The target is NirD, the small subunit of nitrite reductase, from Microbacteriaceae. The site is a patch formed by its strands, neighbouring loops and a little helix, and the binder is a helical miniprotein of 63 residues.

Target sequence: MTLIESPAARPTDASHDGLDWIAACHLTQLEPLWGEAVLLPDGSQAALFLLPDGRLFATDNFDPEAHAMVMSRGLVGTRTVDGAIRPTIASPLHKDVYDLETGRCYTSAHLALPTLPVRVRAGVVELRKS

Starting binder sequence: MKLIEEFKDIDKVKLEDVKELVEKYGSSLEIDFLLEDLEEVNPDDKLQRRQIIKKLFKALEEQ

On the target, the site includes the stretch from R73 to G77, the loop residues E31, L33 and W34, and the segment from P92 to K95. All structures here are computed, and every statement about binding is a prediction drawn from a modeled interface, not a measurement. Each variant is compared with the parent sequence, meaning the best design so far.

The first variant carries D45W, in a binder loop. The model cannot place the starting binder reliably on the target, so D45 has no known contacts. By the model, the variant is less likely to bind. Its placement is also uncertain, leaving no contacts to explain the result.

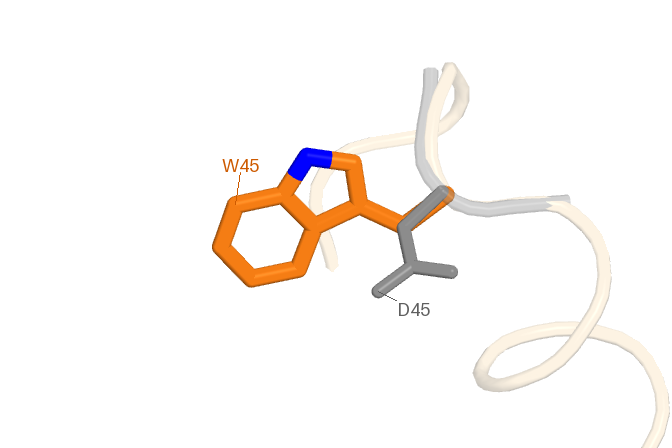
D45W is shown with the old side chain gray and the new one orange; target residues, blue in these close-ups, are too distant to be drawn here. The close-ups each come from a single predicted structure, whose polar contacts are dashed; the discussion ignores those that don't recur across predictions.

K55G removes a side chain from the binder's fourth helix, again with no known partners. The model rates this variant less likely to bind and finds no settled position for it. Glycine tends to destabilize helices, which may contribute.

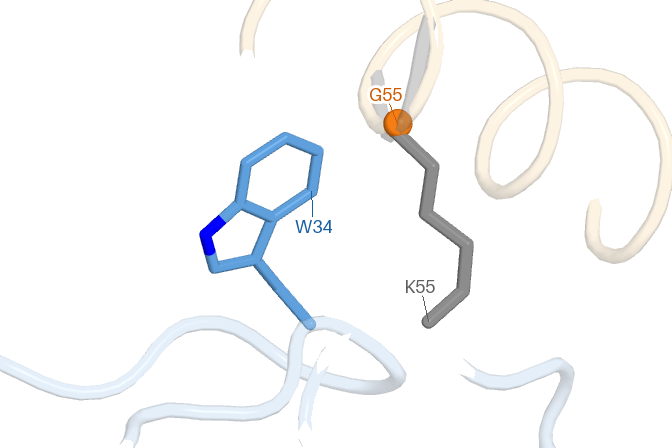
K55G is shown with target W34.

Q48F/Q51D replaces two glutamines of that helix, whose contacts are likewise unknown, with an aromatic ring and an acid. Binding is predicted to become less likely. The binder still lacks a reliable placement, and the effects of the two substitutions cannot be separated.

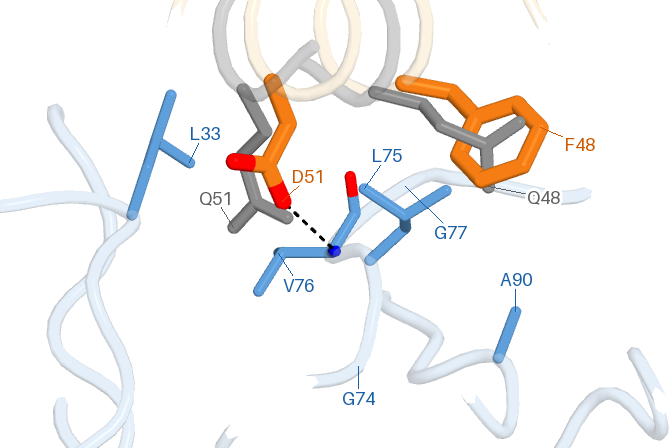
Q48F/Q51D is shown with target L33, G74 to G77 and A90.

K55W puts a large aromatic side chain in place of the lysine, still in the unplaced starting binder. By the model, the variant is about as likely to bind as before. No dependable complex emerges to show what the tryptophan might touch.

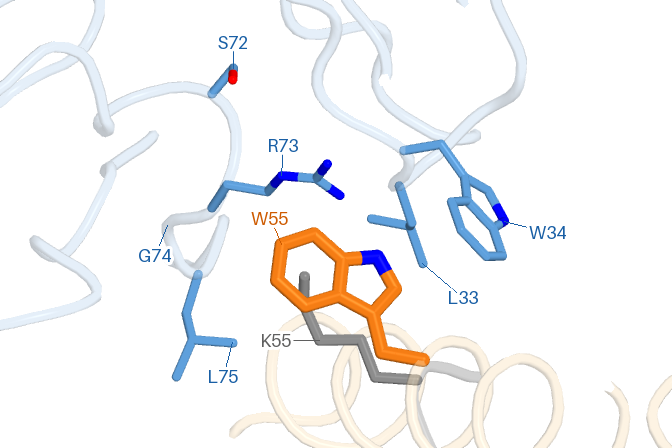
K55W is shown with target L33, W34 and S72 to L75.

K12A/L47I shortens a loop lysine and swaps a leucine in the fourth helix for its isomer, neither having known contacts. The model finds this variant far more likely to bind, and it becomes the parent sequence. The binder now has a credible position on NirD, in which its A12 makes no lasting contact and its I47 only grazes target L33. Such sparse contacts do not explain so large a gain, and neither substitution can be credited alone.

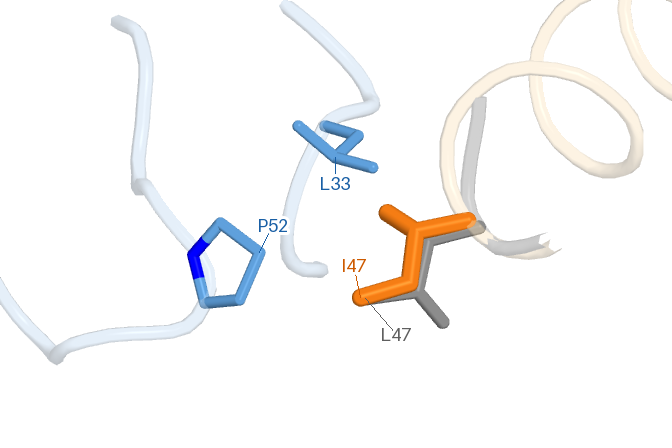
L47I is shown with target L33 and P52.

I4L alters a residue in the binder's first helix that has no regular contact with the target. The variant comes out less likely to bind in the model. Binder L4 also stays clear of NirD, although binder I47 now rests against target L33. The contacts offer no clear reason for the decline.

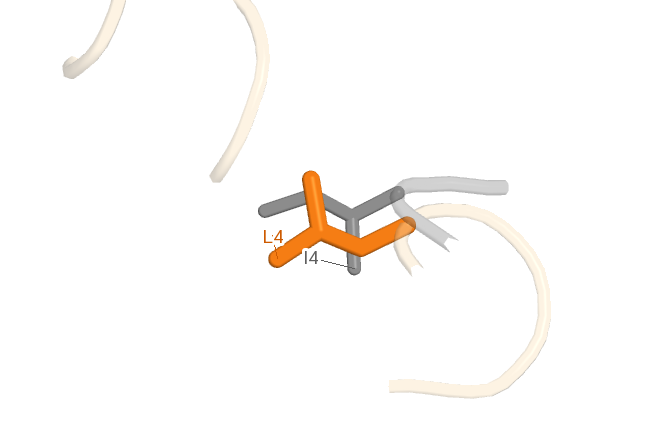
I4L is shown, with no target residue near enough to draw.

E36Q neutralizes a glutamate in the binder's third helix that forms a salt bridge with target K95. By the model, binding becomes far less likely, and the binder loses its defined position. Glutamine is almost the same size as glutamate, so the missing negative charge is a plausible cause.

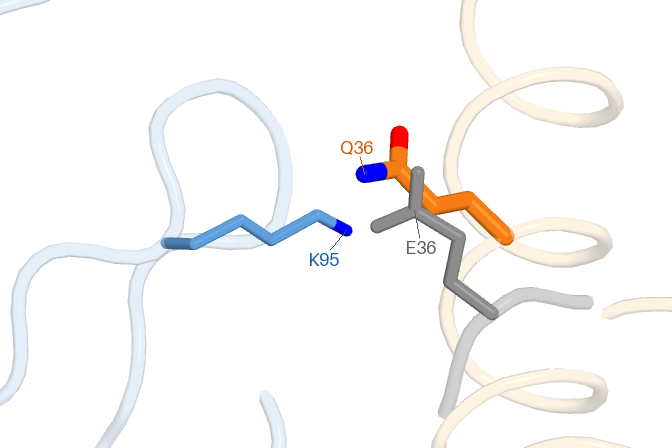
E36Q is shown with target K95.

K55E reverses the charge of a binder lysine that, in the current parent sequence, lies against target W34 and L75 and hydrogen bonds to the backbone of target G74. The predicted result is a variant far less likely to bind, with no reliable placement. Glutamate is shorter and cannot donate a hydrogen bond to a backbone carbonyl, which probably makes it a poor match here.

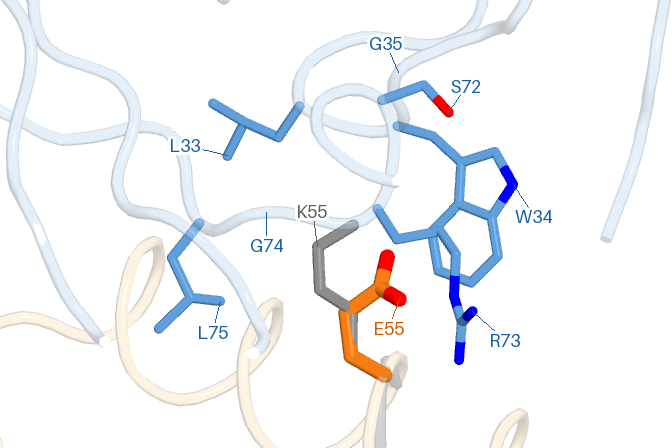
K55E is shown with target L33 to G35 and S72 to L75.

Q48S shortens a binder glutamine that only brushes target L75, V76 and G77. The model judges the variant far less likely to bind and can no longer position it. Serine may be too short to reach this strand, though the light original contacts hardly account for the size of the loss.

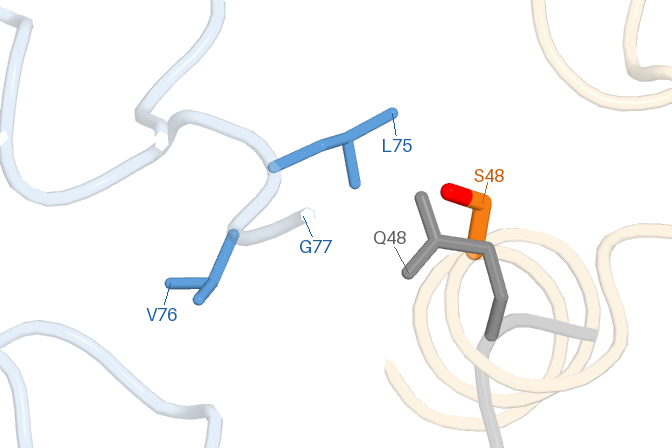
Q48S is shown with target L75, V76 and G77.

K54Y places a tyrosine where a lysine of the fourth helix makes a salt bridge with target E31. This variant is far less likely to bind, by the model, and its arrangement on NirD is uncertain. The likely reason is that a neutral ring cannot replace the charge pair.

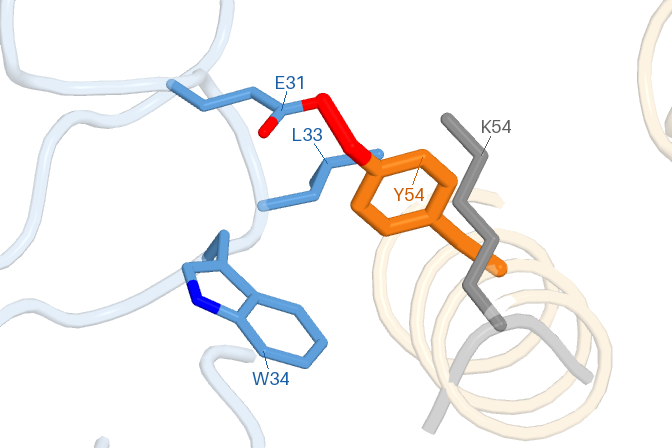
K54Y is shown with target E31, L33 and W34.

E36D shortens the binder acid paired with target K95 by one methylene group. The model makes this variant more likely to bind, so the substitution joins K12A/L47I in the parent sequence. Binder D36 has no persistent target contact, which leaves the gain unexplained. Taken with E36Q, the result suggests that negative charge at this position matters more than that particular salt bridge.

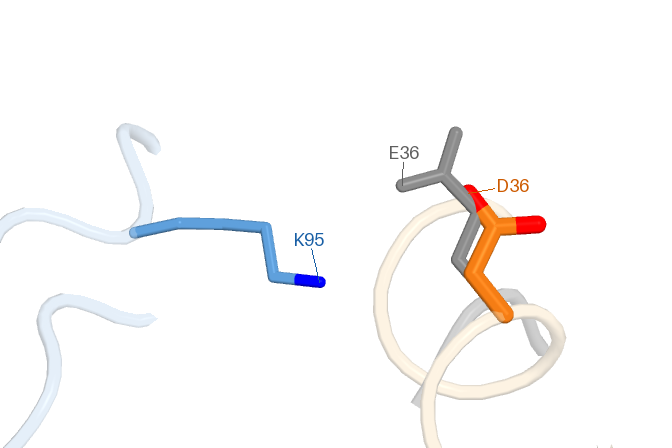
E36D is shown with target K95.

K58R exchanges one positive side chain for another in the fourth helix, where the lysine leans on target W34. Binding is now far more likely, according to the model, and the substitution is carried forward. Binder R58 lies against both W34 and R73 of the target and hydrogen bonds to the R73 backbone, despite the closeness of two positive charges. Elsewhere, binder K54 gains contact with target W34 and binder E62 forms a salt bridge with target R73, while binder K55 loses its packing against target G74 and L75. Arginine's flat guanidinium group probably helps by combining broad contact with hydrogen bonding, and the nearby acid may offset the repulsion.

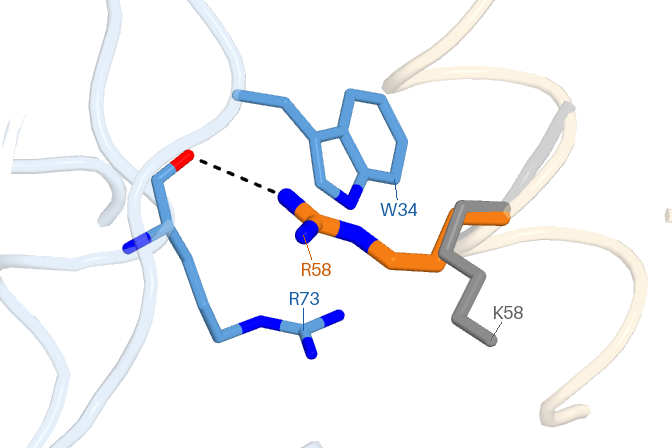
K58R is shown with target W34 and R73.

D44N removes the charge from a binder loop residue that has no steady partner on NirD. The predicted likelihood of binding is essentially unchanged, and the parent sequence stays. Binder N44 finds no partner either, consistent with a position that contributes little to the interface.

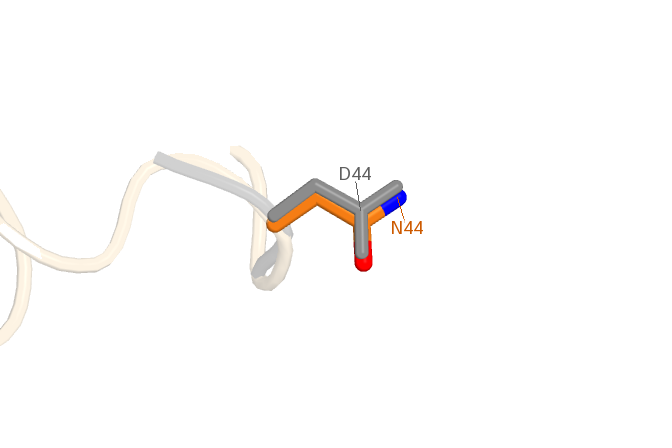
D44N is shown, with no target residue within drawing range.

L34Y enlarges a residue of the third helix that sits against target L75. By the model, the variant is about as likely to bind as the parent sequence, and it is not kept. Binder Y34 retains that contact, reaches target P92 and hydrogen bonds to the backbone of target R73, but binder R58 loses its own bond to that backbone. The gains and the loss may roughly cancel, so a new contact is best judged alongside changes elsewhere.

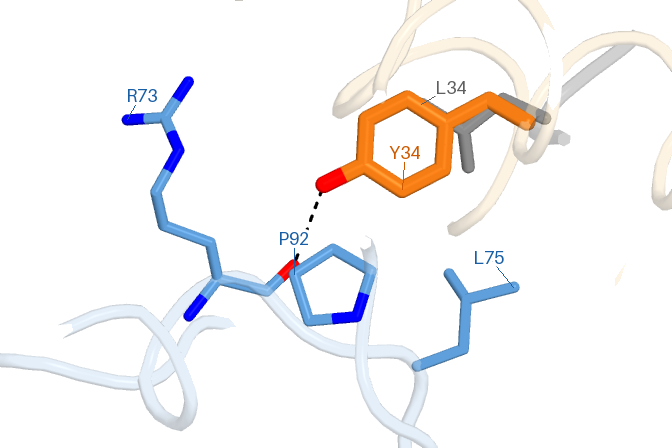
L34Y is shown with target R73, L75 and P92.

K55W is tried again in the current parent sequence, where the lysine touches target W34 and hydrogen bonds to the backbone of target L33 and G74. This time the model finds the variant far less likely to bind, with no trustworthy placement. A rigid indole probably cannot reproduce the lysine's reach and bonding. The same substitution may have been neutral earlier because the starting binder had no defined interface to lose.

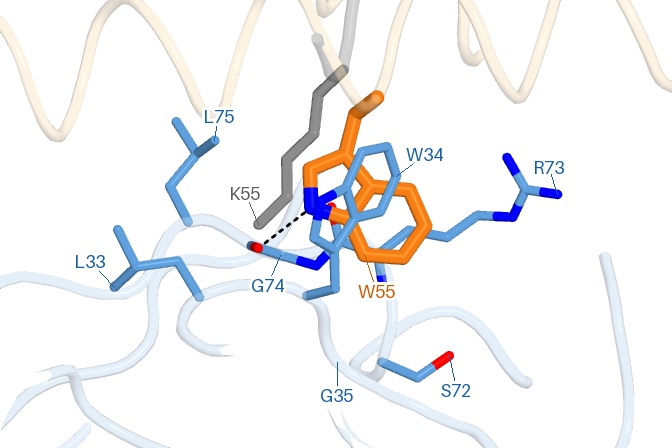
K55W is shown with target L33 to G35 and S72 to L75.

K55I replaces the same lysine, with its backbone bonds and its contact with target W34, by a branched hydrocarbon. The variant is predicted to be less likely to bind. Binder I55 meets target W34 and L75 but makes neither hydrogen bond, and binder L29 and L34 lose their contacts with target L93 and L75, respectively. Nonpolar contact seems to replace only part of what lysine supplies.

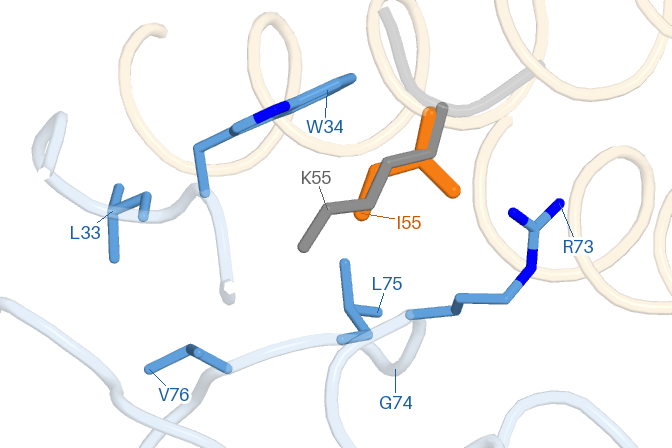
K55I is shown with target L33, W34 and R73 to V76.

The best design overall carries K12A/E36D/L47I/K58R. It has a confidently predicted interface and, by the model, is far more likely to bind than the starting binder.

Final binder sequence: MKLIEEFKDIDAVKLEDVKELVEKYGSSLEIDFLLDDLEEVNPDDKIQRRQIIKKLFRALEEQ

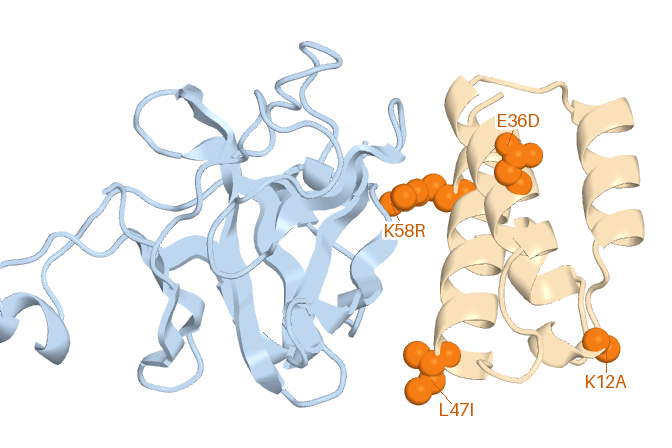
The final complex is shown with the target pale blue, the binder pale orange and the side chains that differ from the start as orange spheres.

Against this face of NirD, the predictions favor a helix that gathers long, positive side chains around target W34, each with a polar partner as well. Binder K54 pairs with target E31, binder K55 bonds to the backbone of target L33 and G74, and binder R58, preferred over lysine, bonds to the backbone of target R73. On the same helix, glutamines Q48 and Q51 hydrogen bond to the backbone of target V76.

Around these, the modeled interface uses nonpolar side chains and acids, most of them untested by substitution. Binder L34 and I52 cover target L75, while binder L29 and F33 cover target L93. Binder E30 and E62 pair with target R73, and binder D37 with target K95. The predictions also favor aspartate at binder position 36 and the A12/I47 pair, for reasons the contacts do not reveal. They argue against neutralizing binder position 36, shortening Q48 to serine, trading K54 for an aromatic ring, or giving up K55 for glycine, an acid or a hydrophobic side chain.